# Mutations in a nanobody against a cyanobacterial HMA domain

The target was an HMA domain-containing protein from Cyanophyceae.

Target sequence: MVTMTLQLKVPKMACSACVNTIAKAVQSIDPAANVEADPKTKLVKIQTVKPESAIREAIADAGYPAA

Starting nanobody, numbered sequentially along the chain: QVQLVESGGGLVQAGGSLRLSCAVSGRISSIYSLGWFRQAPGKEREFVAGIYWDDGTTYVADSAKGRFTISRDNAKNSVYLQMDSLKPEDTALYYCAAPVWVRRDGGGVLVLNFYWGQGTQVTVSS

The two are predicted to dock like this:
């Protein structure tokens, strides 16, 4: 399996607590995913072997839909 | 930095039990979770079980449900994988892994970075 780097904009990500919630959502789909989050730019970078659609759905379900 | 040391692997008969241990040292306050992955020859690494560091909630892969239990001993900074009803298909190199929060760019960027142990071999014979 080839890991892909996803770059998602998450407008509601304002602080580190938001980042933790988003990371838990990502890890629920891919427990081995790497996550990088910047609350200033609202960008989340995710290295994962799972489909982008599953990652986006999990983040949205956690209250942080990606644009 | 976080250091992970696995132990408890070995050779066991089918139907038997083993308990794996992962001792954690270093900057443990930044750990997001701690868990176990395994890799059998010719197969990709797969998740087995993990425990969130903040609230102690466990999460277990479907292949391990009902047979494997993950637990944490806060006093020893250790996580255990109790493996019961072992089958030959459980034979693999088992890795302890800890995703850890790291801050970059003056602390504004948060990165979840994985630390891995060197692995402990579990071999289940029929």
């Amino acid at each position: 399996m080839v890991t892909m780097t996803l770059q998602l904009k998450v407008p509601k990500m304002a602080c580190s607590a938001c980042v933790n919630t988003i990371a838990k959502a990502v890890q629920s789909i891919d427990p081995a995913a790497n996550v990088e989050a910047d609350p200033k730019t609202k960008l989340v970078k995710i290295q994962t072997v799972k489909p982008e659609s599953a990652i986006r759905e999990a983040i949205a379900d956690a209250g942080y839909p990606a644009a | 930095q976080v250091q992970l040391v696995e132990s408890g692997g070995g050779l066991v008969q089918a139907g038997g039990s083993l308990r794996l241990s992962c001792a954690v040292s270093g900057r443990i306050s930044s750990i997001y979770s701690l868990g176990w992955f395994r890799q059998a020859p010719g197969k990709e690494r797969e998740f087995v079980a993990g425990i969130y560091w903040d609230d102690g909630t466990t999460y277990v892969a479907d292949s391990a449900k009902g047979r494997f239990t993950i637990s944490r001993d806060n006093a020893k900074n250790s996580v255990y994988l109790q493996m019961d009803s072992l089958k030959p298909e459980d034979t693999a190199l088992y890795y302890c892994a800890a995703p850890v929060w790291v801050r970059r760019d003056g602390g504004g960027v948060l990165v979840l970075n994985f630390y891995w142990g060197q692995g402990t071999q579990v071999t289940v014979s029929s």

The structures and binding effects described here were all computed, not measured.

## Y to E at position 32 and L to W at position 110

The first variant changed Y to E at position 32 and L to W at position 110, and was predicted to destabilize binding. Y32 had lain against target K24 and Q27, hydrogen-bonding to the K24 backbone. L110 had touched target S16 and V19 and paired its backbone with A37. The variant could not be placed reliably, so its contacts were unknown, and the starting design remained the baseline.

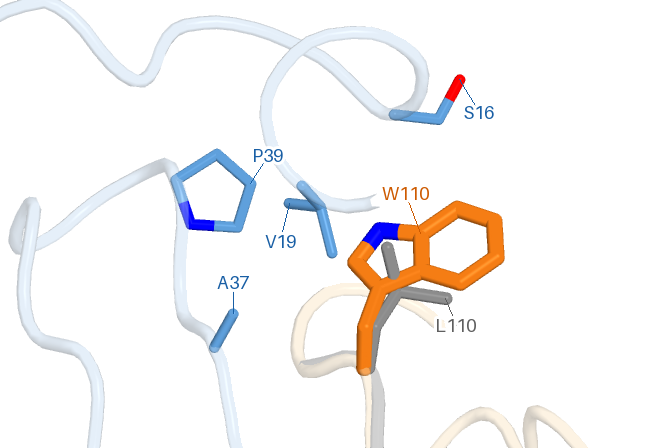
L to W at position 110, with the old side chain gray, the new one orange, and target S16, V19, A37 and P39 blue. Here and below, any dashes link polar atoms that lie close in one sampled model; the text goes by what most predictions agree on, which may be fewer bonds.

## D to E at position 54 and L to F at position 112

With D to E at position 54 and L to F at position 112, the modelled complex seemed far more loosely bound. D54 had formed a salt bridge with target K24, while L112 had rested on target Q27 and V35. Both mutations kept the chemical class but added size, so crowding was plausible, although no dependable structure showed it.

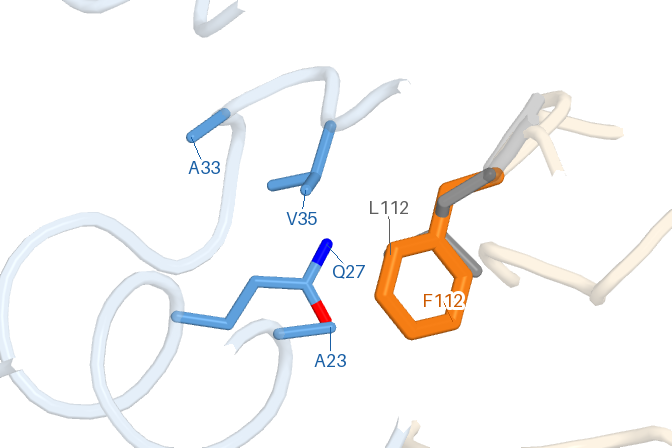
L to F at position 112, near target A23, Q27, A33 and V35.

## Y to K at position 52 and F to R at position 114

The variant with Y to K at position 52 and F to R at position 114 was predicted to bind far more weakly than the baseline. Y52 had leaned on target K24, and F114 on target A32. No clear binding mode emerged, perhaps because one new positive charge would have faced a lysine and the other a nonpolar methyl group.

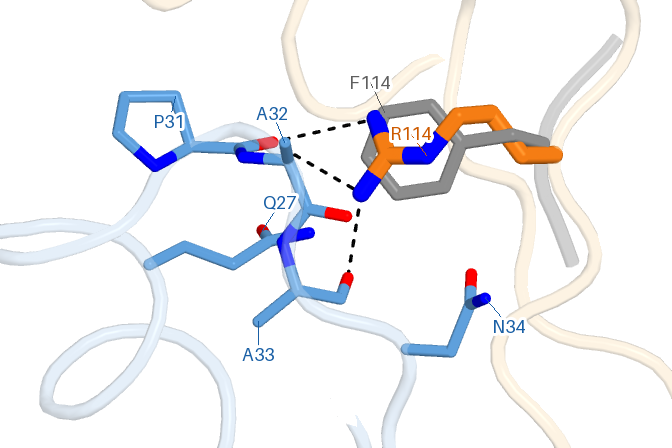
F to R at position 114, near target P31, A32, A33 and N34.

## F to N at position 114

Grafting F to N at position 114 onto the baseline loosened its predicted grip on the target. The new geometry was uncertain, but this single mutation isolated F114. A small polar amide probably could not replace the phenyl ring against target A32.

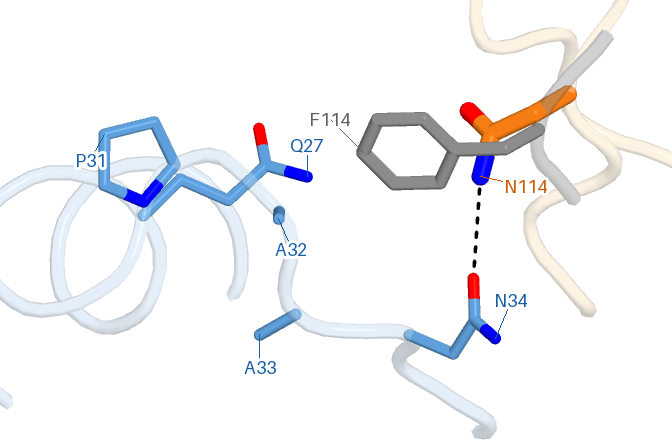
F to N at position 114, beside target Q27 and P31 through N34.

## D to E at position 54 and F to E at position 114

For D to E at position 54 with F to E at position 114, the computed verdict was strongly destabilizing for binding. The variant had no trustworthy placement. Lengthening D54 may have disturbed its salt bridge with target K24, and burying a carboxylate against target A32 would have meant a costly loss of hydration.

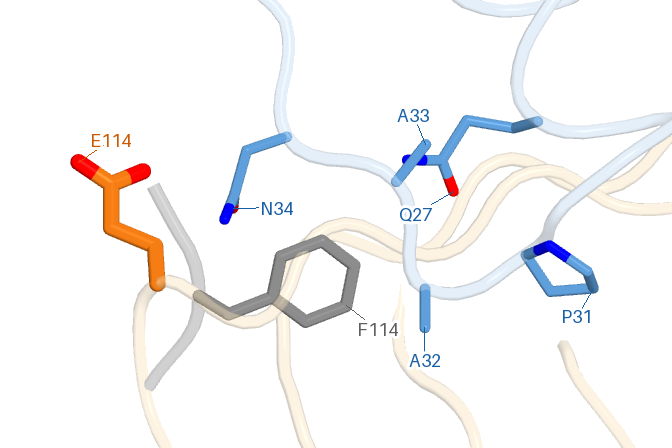
F to E at position 114, shown with target P31, A32, A33 and N34.

## Y to G at position 52 and F to M at position 114

With Y to G at position 52 and F to M at position 114, the complex seemed more loosely bound in the prediction. Glycine removed the side chain that had covered target K24, while methionine offered target A32 a flexible nonpolar chain in place of a ring. The new contacts were unresolved, and either mutation could have been responsible.

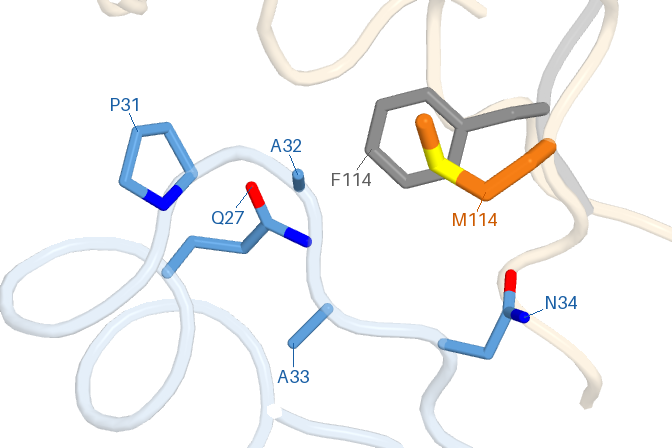
F to M at position 114, near target Q27, P31 and A32.

## D to W at position 54 and R to L at position 104

The variant carrying D to W at position 54 and R to L at position 104 was a much weaker predicted binder than the baseline. Binder D54 had paired with target K24, and binder R104 with target E36. Neither hydrophobic replacement could form a salt bridge, which may explain why no convincing complex was found.

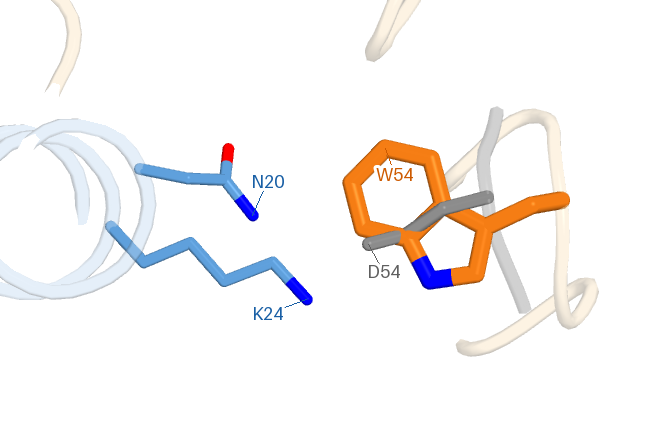
D to W at position 54, with target N20 and K24.

## R to G at position 104 and V to Y at position 111

Introducing R to G at position 104 and V to Y at position 111 loosened the modelled grip. Y111 lay against target E36 as V111 had, and binder F114 gained contact with target N34, but G104 made no lasting contact. The lost salt bridge to E36 was a likely cause, though the two mutations were not separated.

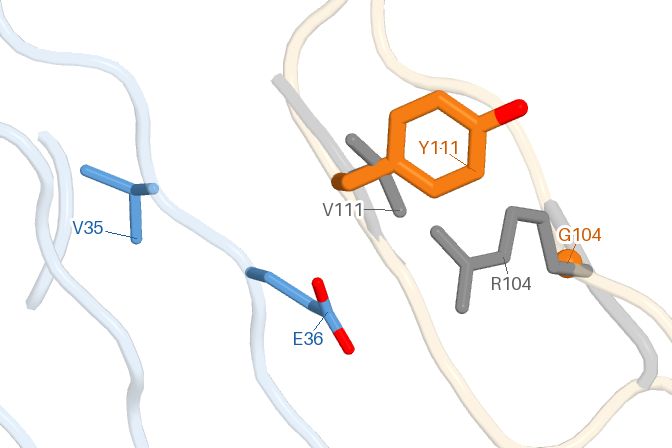
V to Y at position 111 and R to G at position 104, near target V35 and E36.

## W to N at position 101 and R to S at position 103

Changing W to N at position 101 and R to S at position 103 was computed to destabilize binding. W101 had covered V19 and A23 on the target helix, whereas R103 had only grazed target S16. Losing the large nonpolar indole seemed the likelier explanation, but the variant's position on the target was uncertain.

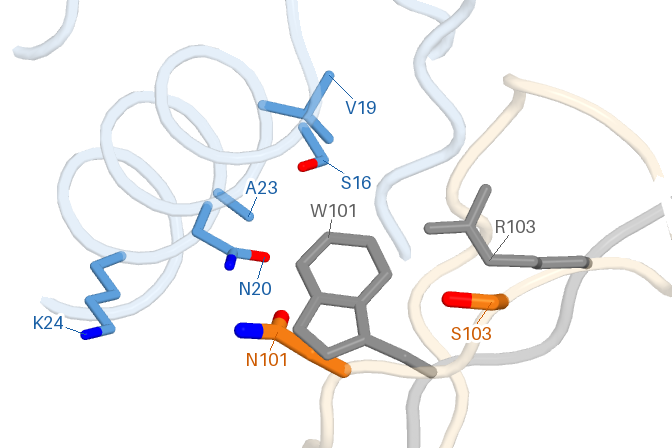
W to N at position 101 and R to S at position 103, near target S16, V19, N20 and A23.

## V to I at position 109 and L to D at position 112

With V to I at position 109 and L to D at position 112, the modelled complex seemed more tightly bound, and this variant became the baseline. The nanobody shifted on the target. V109 had touched target E36 and D38, but I109 met V19 and formed a backbone hydrogen bond with A37. D112 rested on target N34, giving up the leucine's contacts with Q27 and V35.

Binder Y52 took over from Y32 in bonding to the target K24 backbone. Binder W101 exchanged target V19 for N20, binder R103 hydrogen-bonded to N20, and binder L110 left target S16. The benefit may therefore have come from the rearrangement as a whole.

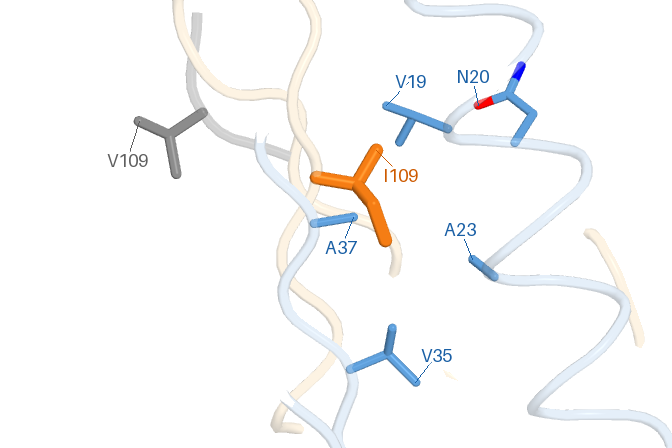
V to I at position 109, near target V19, N20, A23, V35 and A37.

## F to W at position 114

The variant with F to W at position 114 was predicted to bind far more weakly than the new baseline. F114 had sat on target P31 and A32. Tryptophan kept the aromatic character but was perhaps too bulky for this loop, although no reliable structure was available to confirm it.

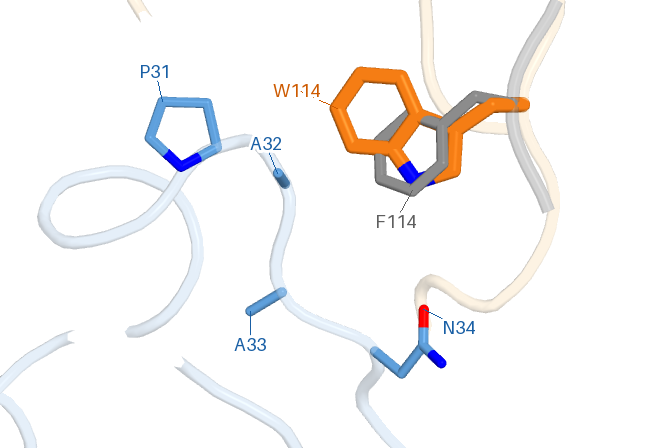
F to W at position 114, with target P31 through N34.

## R to P at position 103 and I to M at position 109

Grafting R to P at position 103 and I to M at position 109 onto the baseline greatly loosened its predicted grip. R103 had hydrogen-bonded to target N20, and I109 had engaged target V19 and A37. The new arrangement was unclear. Proline lacked the arginine's hydrogen-bond donors and may have distorted CDR3, while flexible methionine may have fitted V19 less well.

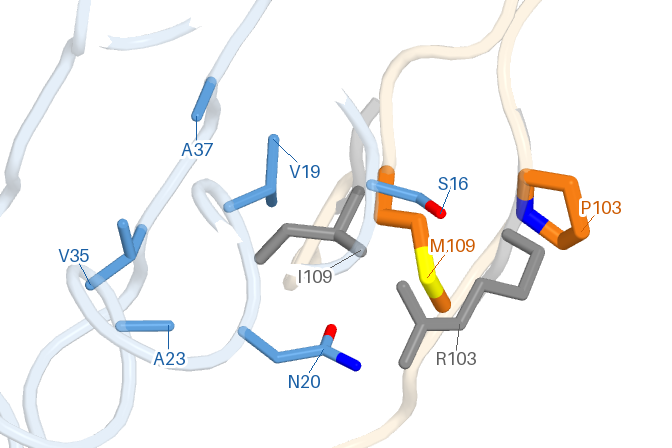
I to M at position 109 and R to P at position 103, near target V19, N20 and A37.

## S to I at position 33 and D to G at position 112

For S to I at position 33 with D to G at position 112, the prediction was a large destabilization of binding. S33 had only brushed target Q27, and D112 had contacted target N34. Added bulk in CDR1 or added flexibility in CDR3 could have been responsible, but the variant gave no firm geometry to examine.

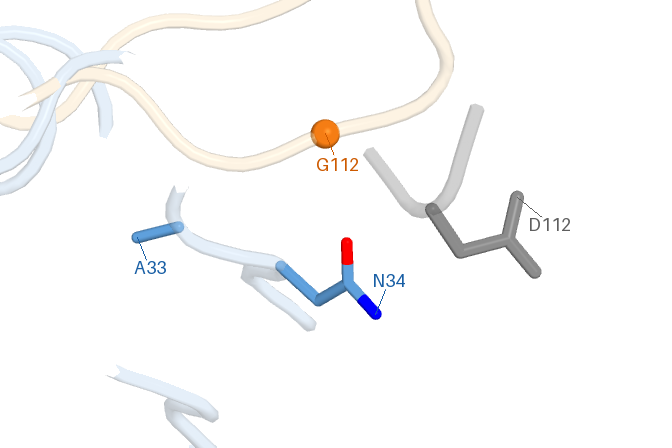
D to G at position 112, with target A33 and N34.

## Y to W at position 52

With Y to W at position 52, the computed complex seemed far more tightly bound, and the mutation was carried forward. Y52 had lain on target K24 and hydrogen-bonded to its backbone. W52 spanned target K24 and Q27 and hydrogen-bonded to S28, while binder E44 gained a bond to the backbone of target M1. The indole probably suited this site because it covered more of the helix while still offering a hydrogen-bond donor.

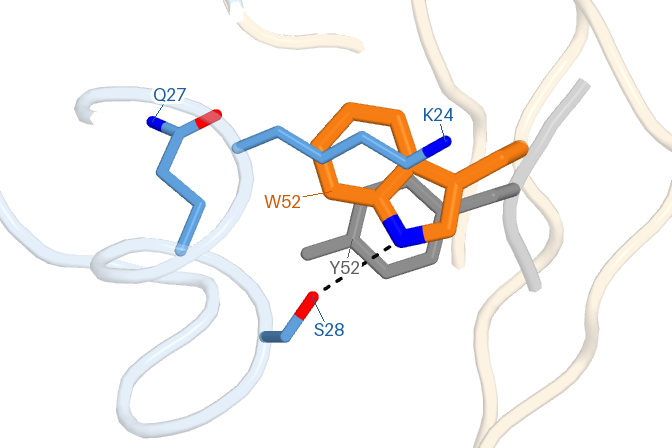
Y to W at position 52, near target K24, Q27 and S28.

## G to D at position 106 and G to S at position 107

The variant with G to D at position 106 and G to S at position 107 was a far weaker predicted binder than the baseline. Both glycines had skimmed target P39, and G107 also S16 and V19. Such faint contacts did not explain the loss, and the variant's own were undetermined. The loop may have needed backbone angles that glycine adopts most easily.

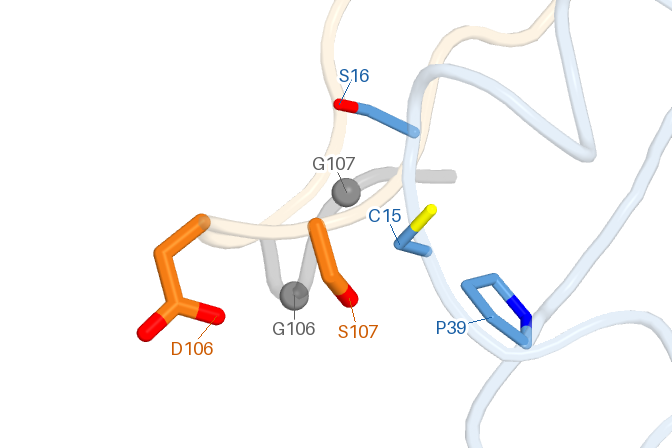
G to D at position 106 and G to S at position 107, near target C15, S16 and P39.

## V to H at position 111 and D to L at position 112

Adding V to H at position 111 and D to L at position 112 sharply loosened the modelled grip. The backbone bond to target V35 passed from V111 to L112, which no longer touched target N34 as D112 had. H111 lay against target E36 and hydrogen-bonded to it. Binder Y32 gained contacts with target N20, A23 and K24, but binder P99 left target Q27, and W101 and R103 both left N20. This mixture of gains and losses did not clearly explain so large a decline.

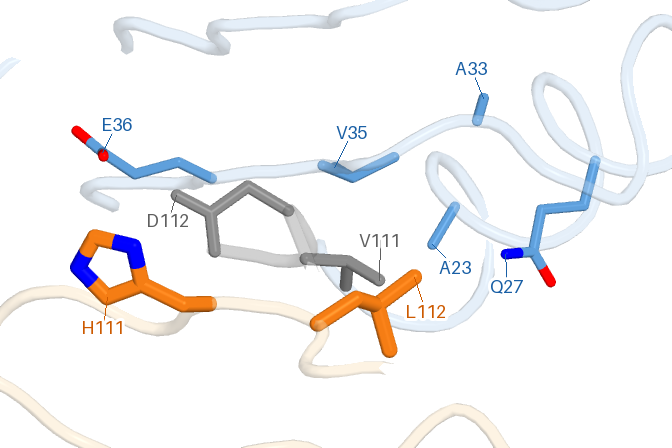
V to H at position 111 and D to L at position 112, near target Q27, V35 and E36.

## F to W at position 114, alongside W52

The change of F to W at position 114, now on the baseline containing W52, was predicted to be strongly destabilizing for binding. F114 had touched target A32, and W114 reached both P31 and A32. However, binder Y59 lost target P31 and binder P99 lost target Q27, suggesting that the larger ring fitted at the expense of other contacts.

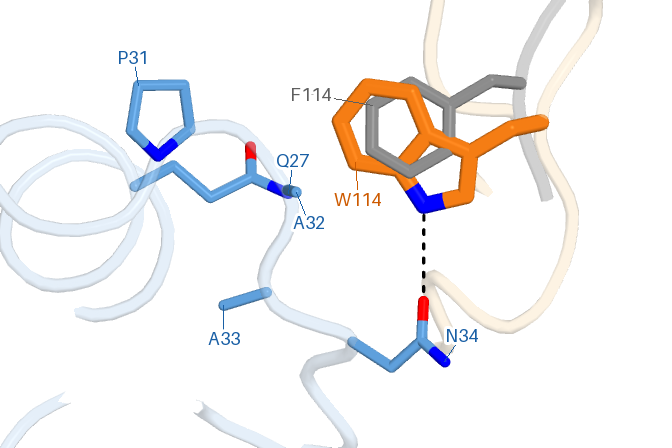
F to W at position 114, near target Q27, P31 and A32.

## Y to L at position 32 and D to L at position 112

With Y to L at position 32 and D to L at position 112, the predicted complex seemed more tightly bound, and both mutations were kept. Y32 had lacked a stable contact, whereas L32 settled on target A23 and K24. Position 112 exchanged target N34 for packing and a backbone bond with V35.

As the nanobody shifted, its F37 reached target A32, D54 bonded to target N20, and W101 moved from N20 to target V19. Binder Y59 and R103 lost their contacts with P31 and N20, respectively. L112 had also appeared in a much weaker predicted binder, so the accompanying mutation evidently mattered.

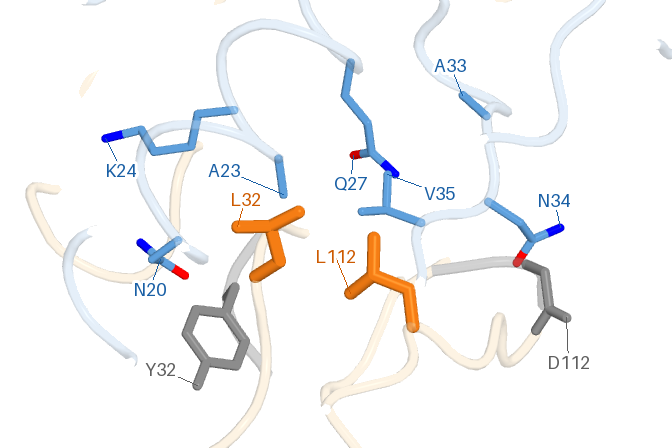
Y to L at position 32 and D to L at position 112, near target A23, K24, N34 and V35.

## The resulting design

The best design carried Y to L at position 32, Y to W at position 52 and V to I at position 109, with position 112 back at its original leucine. It was predicted to bind far better than the start, and its interface was modelled with confidence.

Final sequence: QVQLVESGGGLVQAGGSLRLSCAVSGRISSILSLGWFRQAPGKEREFVAGIWWDDGTTYVADSAKGRFTISRDNAKNSVYLQMDSLKPEDTALYYCAAPVWVRRDGGGILVLNFYWGQGTQVTVSS

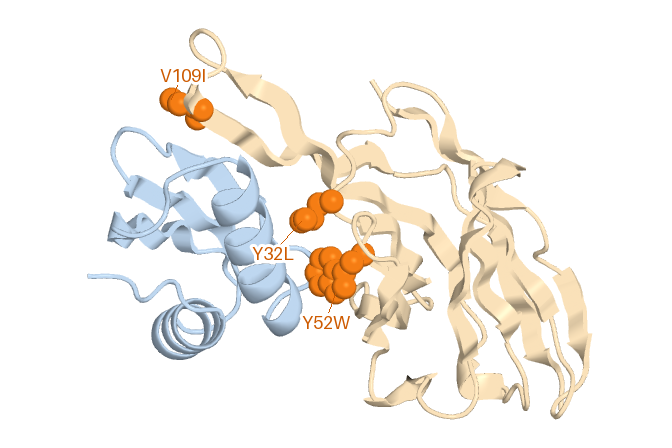
The whole final complex, with the target pale blue, the binder pale orange and the side chains that differ from the start as orange spheres.

## What the predictions favored

Along the target helix, the predictions favored broad nonpolar side chains. The clearest case was binder W52 on target K24 and Q27, the only improvement traced to a single mutation. Binder L32 covered A23 and K24, and W101 covered V19 and A23 while hydrogen-bonding to N20. Complementary charges accompanied this packing, with binder D54 and D55 paired to target K24, and binder R104 to target E36.

Along the target strand, the favored design placed aliphatic residues at binder positions 109 to 112, with the L110 and L112 backbones bonded to target A37 and V35. Aspartate at 112 was also accommodated in a shifted arrangement. Around target P31 and A32, the binder presented the rings of F37, F47 and F114, and phenylalanine at 114 outperformed both asparagine and tryptophan.

On the less certain evidence of paired mutations, the predictions also argued against altering the salt-bridging D54 and R104, removing the aromatic rings at 52 and 101, or replacing the glycines at 106 and 107.